Researcher: The target is a DWNN domain-containing protein from Steinhofvirus.

Target sequence: MATKYVEVVFASSSKRYTYHTELDLQVNDHATVLTADGVTPVTVVAILKQAPAFKTKPIHALRGRPGSI

Starting minibinder: NLESLAEGGGEVESEREIRRYARIFVRNIRSKMRDDGMSFSQALRQAARQFVEQVRHLGESASNLRLFIRFVRQGLSPREFREFLQELRRQLQ

Predicted structure:
């Protein structure tokens, strides 16, 4: 499986953060990441075509995809 | 001690990784200029904001940050590097 990079946002912020994943994530997916506060929800806002210029941590889990029945 | 030296093998890999990150940083600026029609200053502001926010989010050592800056210098003109330092200083405040 190939490592992919995604940009995510946390619920109360428009700041974008980059995480890596081996999951097949899409824009608008609801995922989680591990922070100092524990398992924390994020929303995927972009799929990056290139590796970022900094170290990343992994996406923890995919939780759901809006518009799914 | 010898155990610390055995575990310190990551320093060479860490420096190589930091050099790679710096090359990607410069490449991303050039791509924004070429593909999105941004000025150097516009592209730098975006790239620096993403970098600083990510560093604050996950943390980074001062020594690794200094190495990153040194390697970025190698990919920029002297004028561009002065702008980079000014922007980085502004965003770290």
């Amino acid at each position: 499986m190939a490592t992919k990079y995604v940009e995510v946002v946390f619920a109360s912020s428009s700041k974008r953060y980059t995480y890596h994943t081996e999951l097949d994530l899409q824009v608008n997916d609801h995922a989680t990441v591990l922070t100092a506060d524990g398992v924390t929800p994020v929303t995927v806002v972009a799929i990056l075509k290139q590796a970022p210029a900094f170290k990343t941590k992994p996406i923890h889990a995919l939780r759901g995809r809006p518009g799914s029945i | 001690n010898l155990e610390s030296l055995a575990e310190g093998g990551g320093e060479v890999e860490s420096e190589r990784e930091i050099r790679r990150y710096a090359r990607i940083f410069v490449r991303n600026i050039r791509s924004k200029m070429r593909d999105d029609g941004m000025s150097f200053s516009q592209a730098l502001r975006q790239a620096a904001r993403q970098f600083v926010e990510q560093v604050r989010h996950l943390g980074e050592s001062a020594s690794n940050l200094r190495l990153f800056i040194r390697f970025v210098r190698q990919g920029l003109s002297p004028r561009e590097f002065r702008e980079f330092l000014q922007e980085l200083r502004r965003q770290l405040q």

Modeller: Every structure and every effect on binding here is computed, not measured, and reflects how a prediction model judges the interface.

Researcher: I need a binder at least as good as the start. Does Y21F clear that bar?

Modeller: Binder Tyr21 has no assignable contacts, because the start has no reliable placement on the target. The variant is predicted to fall short. It cannot be placed either, so the cost of losing this first-helix hydroxyl goes unexplained.

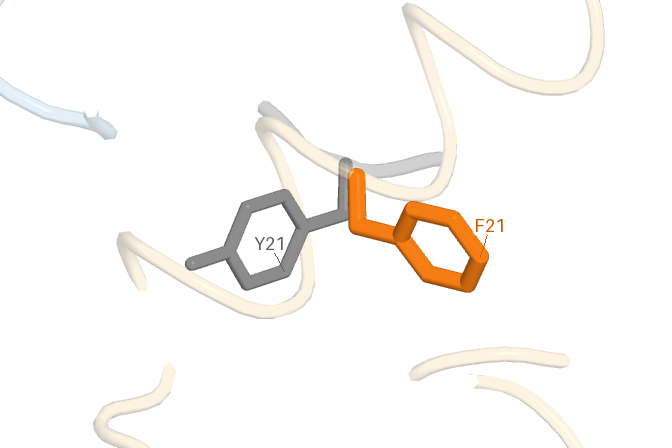
Y21F, with the old binder laid onto the new pose, the old side chain gray and the new orange; target residues, blue in close-ups, are too distant to draw. Only one of the repeated predictions is pictured each time, with dashes for its possible hydrogen bonds; a bond that most other predictions lack is treated as absent in the text.

Researcher: If F25D replaces the binder's first-helix Phe25, whose partners are also unknown, does binding suffer?

Modeller: Yes, predicted binding suffers, and the placement stays uncertain. Aspartate is charged and a poor helix former, either of which may matter.

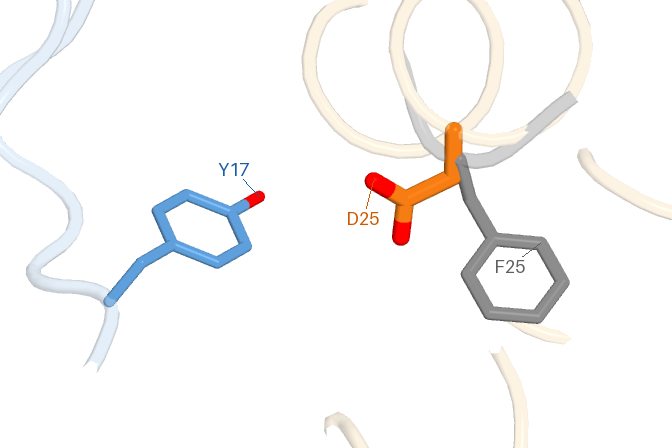
F25D near target Tyr17, with the old binder laid onto the new pose.

Researcher: Binder Phe51, in the second helix, has no established partner. Is the target bound less tightly after F51E?

Modeller: Yes, less tightly in the prediction. No dependable arrangement emerges, though the position may prefer a ring to a charge.

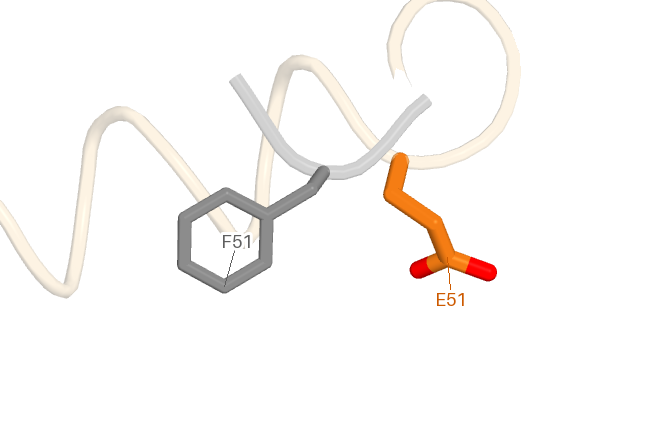
F51E, with the old binder overlaid on the new pose and no target residue in range.

Researcher: Does Q50F, at the binder's equally unplaced Gln50 next door, undermine the design?

Modeller: Yes, it is predicted to. The docking remains unresolved, so contacts cannot say why a ring fares worse than an amide.

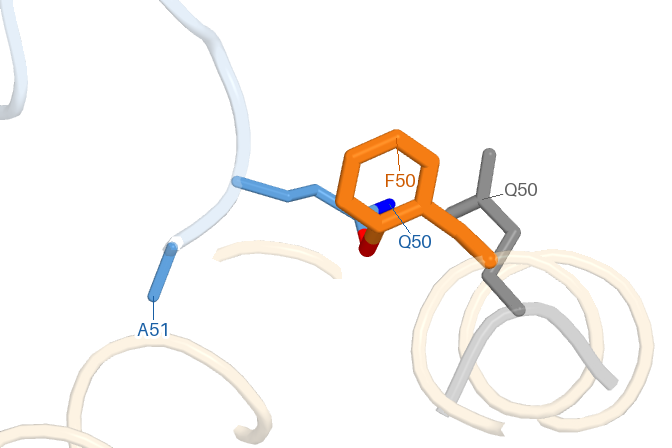
Q50F near target Gln50 and Ala51, with the old binder overlaid on the new pose.

Researcher: Binder Glu53, also in the second helix, lacks known contacts. Does E53W at least match the start?

Modeller: No, it is computed to fall short. The bulky tryptophan brings no trustworthy binding arrangement to interpret.

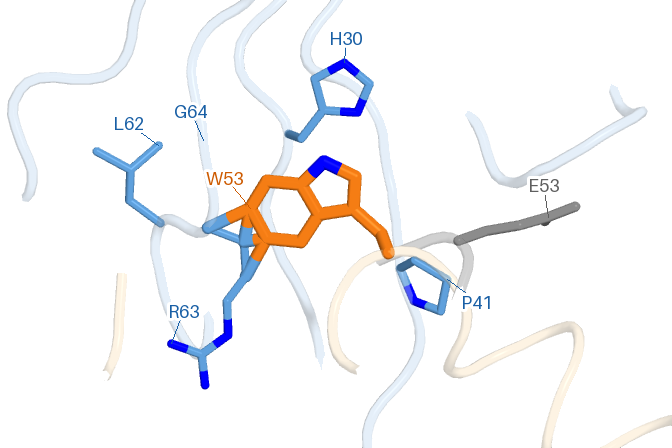
E53W near target His30, Pro41, Leu62, Arg63 and Gly64, with the old binder laid onto the new pose.

Researcher: Does binding suffer if E53S shrinks that glutamate instead?

Modeller: Yes, modelled binding suffers, again without a clear placement. Simply removing the charge seems insufficient in this sequence.

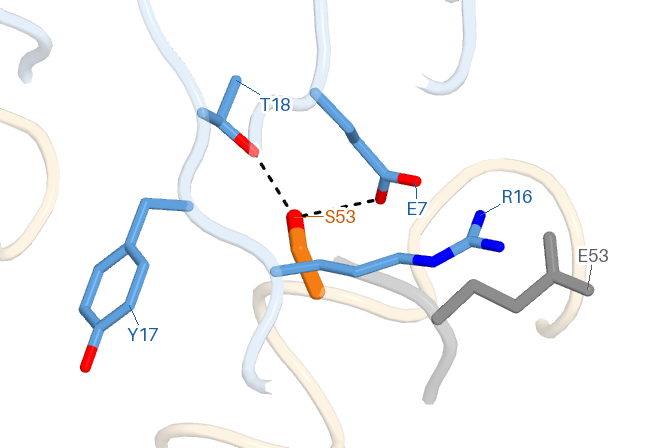
E53S near target Glu7, Arg16, Tyr17 and Thr18, with the old binder laid onto the new pose.

Researcher: Returning to the binder's unplaced Phe51, is the target held less tightly after F51Y?

Modeller: No, it is predicted to be held more tightly. The binder now has a credible placement, with its Tyr51 against target Phe54. Tyrosine keeps the aromatic ring, and its hydroxyl may suit a partly exposed site. F51Y is carried forward in the best design so far.

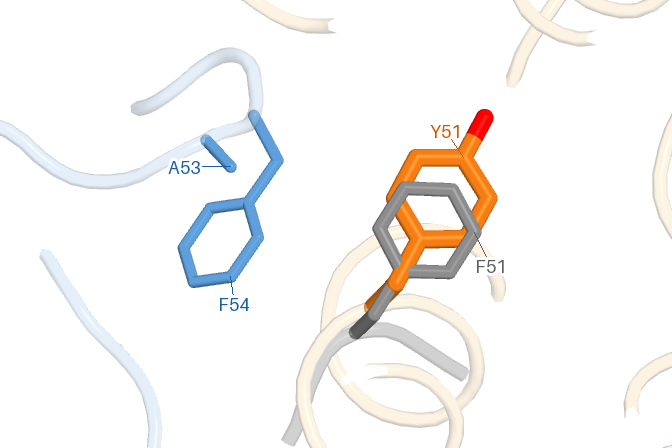
F51Y with target Ala53 and Phe54.

Researcher: Binder His57, in the second helix, rests against target Phe10, Tyr17 and Tyr19 and hydrogen-bonds to Tyr19. Does H57F undermine the best design so far?

Modeller: Yes, in the prediction, so histidine stays. Phenylalanine keeps target Phe10 and Tyr17 but loses Tyr19. The binder shifts: its Asn28 reaches target Gln50 and Ala51, its Gln50 meets target Phe54, and its Leu58 leaves target Thr56. Those gains apparently cannot replace a ring that also hydrogen-bonds.

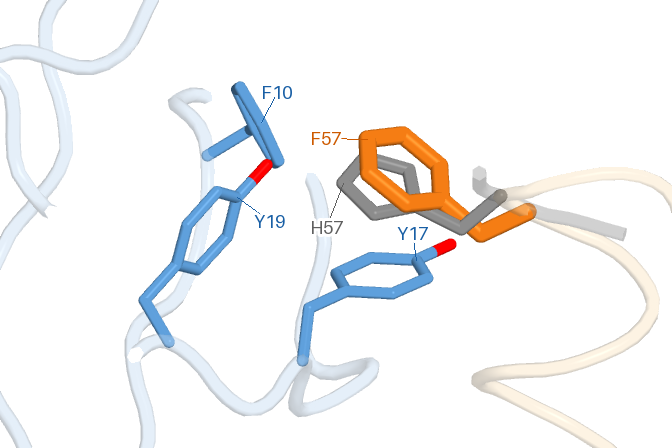
H57F with target Phe10, Tyr17 and Tyr19.

Researcher: Binder Glu53 now grazes target Lys15 and Tyr17. Is the E53N variant at least as good as the best design so far?

Modeller: Yes, it is predicted to surpass it, and E53N is kept. Binder Asn53 settles against target Tyr17, and binder Gln50 against target Phe54. A compact amide may fit beside the tyrosine ring better than glutamate. The serine and tryptophan variants lack F51Y, so they are not direct comparisons.

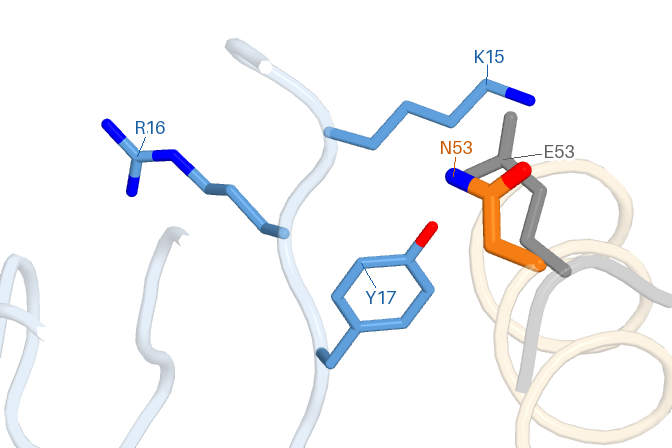
E53N with target Lys15, Arg16 and Tyr17.

Researcher: Neighbouring binder Gln54 hydrogen-bonds to the backbone of target Thr18 and Lys55 and lies against Thr18 and Phe54. Does binding suffer with Q54M?

Modeller: Yes, predicted binding suffers greatly. Methionine touches target Tyr17 and Phe54 but cannot supply those backbone bonds, probably the main cost. Binder Tyr51 and Leu58 also lose packing, and new contacts from binder Asn28, Lys32 and Asn53 do not compensate.

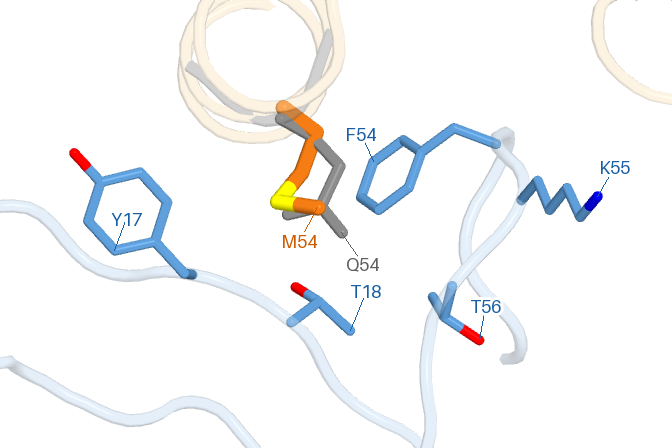
Q54M with target Tyr17, Thr18, Phe54, Lys55 and Thr56.

Researcher: Glu13, in a binder loop, only brushes target Lys55. Is the target bound less tightly after E13D?

Modeller: Yes, less tightly as modelled. Aspartate makes no lasting target contact, perhaps because it carries the same charge with less reach.

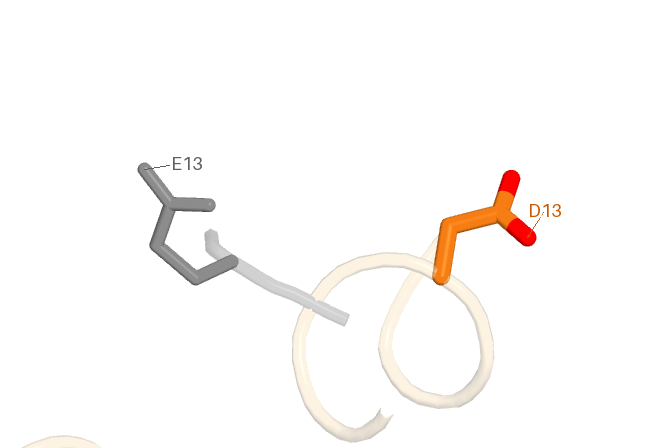
E13D, with the old binder overlaid on the new pose and no target residue near enough to draw.

Researcher: Does E13L, replacing that same glancing glutamate, undermine the best design so far?

Modeller: No, it is predicted to build on it, and E13L is kept. Leucine still only skims target Lys55, but binder Glu11 now lies against that lysine and binder Ser31 hydrogen-bonds to target Gln50, while binder Leu58 loses target Thr56. The benefit may be indirect, with the loop settling differently once a negative charge is gone.

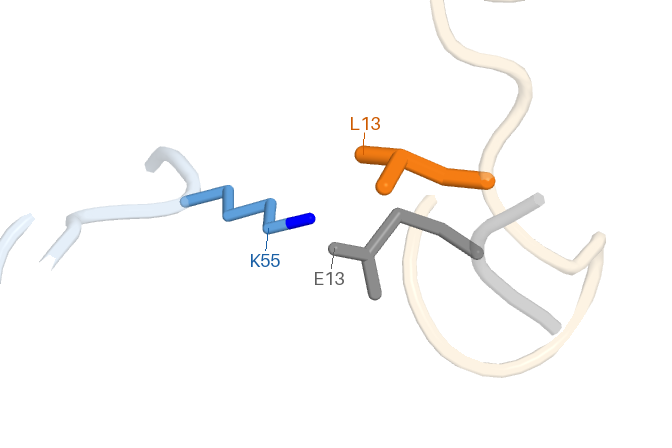
E13L with target Lys55.

Researcher: Binder Phe25 now sits against target Ala53. Does F25K meet the standard of the best design so far?

Modeller: No, it is predicted to fall far short, and the binder loses its reliable placement. Charged lysine is probably a poor cover for alanine's methyl group.

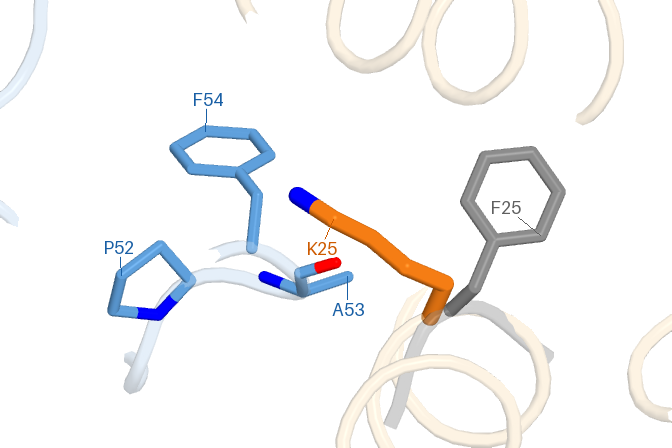
F25K with target Pro52, Ala53 and Phe54, the variant laid onto the earlier design's pose.

Researcher: Binder Asn28, in the first helix, hydrogen-bonds to the backbone of target Ala51. Does binding suffer with N28T?

Modeller: Yes, severely in the prediction, leaving no convincing docking. Threonine's hydroxyl may not reach that backbone, and its branched side chain may sit awkwardly in the helix.

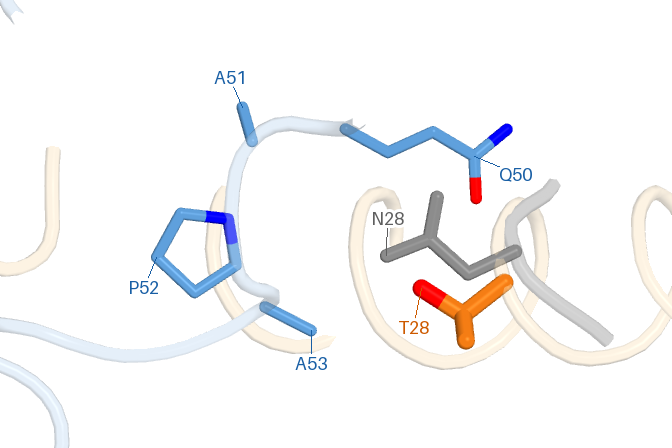
N28T with target Gln50, Ala51, Pro52 and Ala53, the variant laid onto the earlier design's pose.

Researcher: Binder Leu67, in the third helix, has no persistent target contact. Does L67G loosen binding?

Modeller: Yes, looser binding is expected. Glycine has no stable target partner either. Binder Lys32 gains a hydrogen bond to target Gln50, but binder Glu11, Ser31 and Tyr51 lose contacts. Flexible glycine may weaken the helical scaffold supporting them.

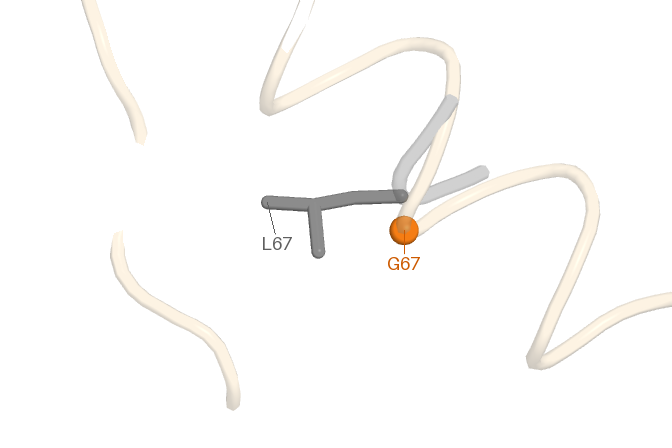
L67G, with no target residue close enough to show.

Researcher: F25L changes the binder side chain covering target Ala53 to leucine. Does it undermine the best design so far?

Modeller: Yes, the predicted loss is large, and the placement becomes uncertain. Since aspartate and lysine also lose here, the position probably needs phenylalanine's size and shape as well as its hydrophobicity.

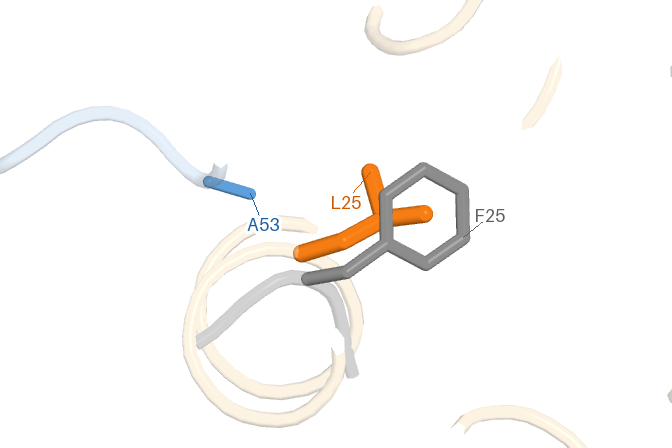
F25L with target Ala53, the variant overlaid on the earlier design's pose.

Researcher: Binder Gln50 now leans on target Phe54. In this setting, does Q50F at least equal the best design so far?

Modeller: No, it is computed to fall far below it, with no dependable placement. Phenylalanine loses in both backgrounds, suggesting that a rigid ring fits here less well than a flexible polar chain.

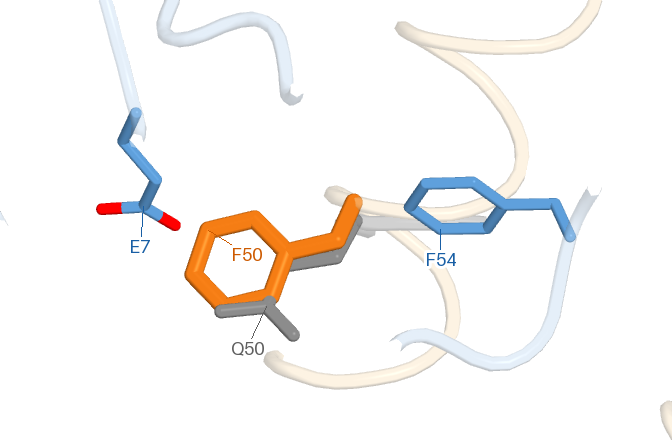
Q50F with target Glu7 and Phe54.

Researcher: Which design is best overall?

Modeller: The one carrying F51Y, E53N and E13L. It ranks far above the start, with a confidently predicted interface.

Final sequence: NLESLAEGGGEVLSEREIRRYARIFVRNIRSKMRDDGMSFSQALRQAARQYVNQVRHLGESASNLRLFIRFVRQGLSPREFREFLQELRRQLQ

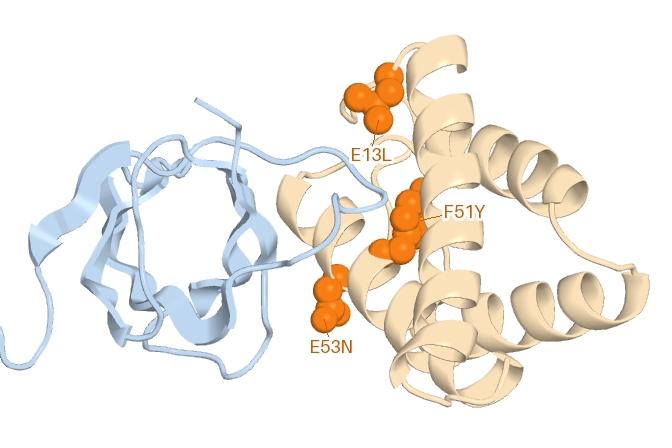
The whole final complex, with the target pale blue, the binder pale orange and side chains that differ from the start as orange spheres.

Researcher: What does this target want from a binder?

Modeller: The predictions favor covering the target loop from Gln50 to Lys57 while hydrogen-bonding to its backbone. Aromatic binder residues supply much of the cover: Tyr21 on target Ala53, Phe54 and Lys55, Phe25 on target Ala53, and Tyr51 on target Phe54. Binder Ile24, Gln50 and Leu58 add packing. The amides of binder Asn28 and Gln54 make the backbone bonds, with Gln54 bridging the loop and the target strand at Thr18.

Around that strand, they favor a compact amide at binder position 53 against target Tyr17, and histidine at binder position 57 to bond with target Tyr19. Binder Ser31 bonds to target Gln50, and binder Glu11 forms a salt bridge with target Lys55, with leucine preferred over an acid at nearby binder position 13.

In the binder, they argue against replacing Phe25, Asn28 or Gln54, putting phenylalanine at 21, 50 or 57, placing glutamate at 51, or introducing glycine at 67 in the supporting helix.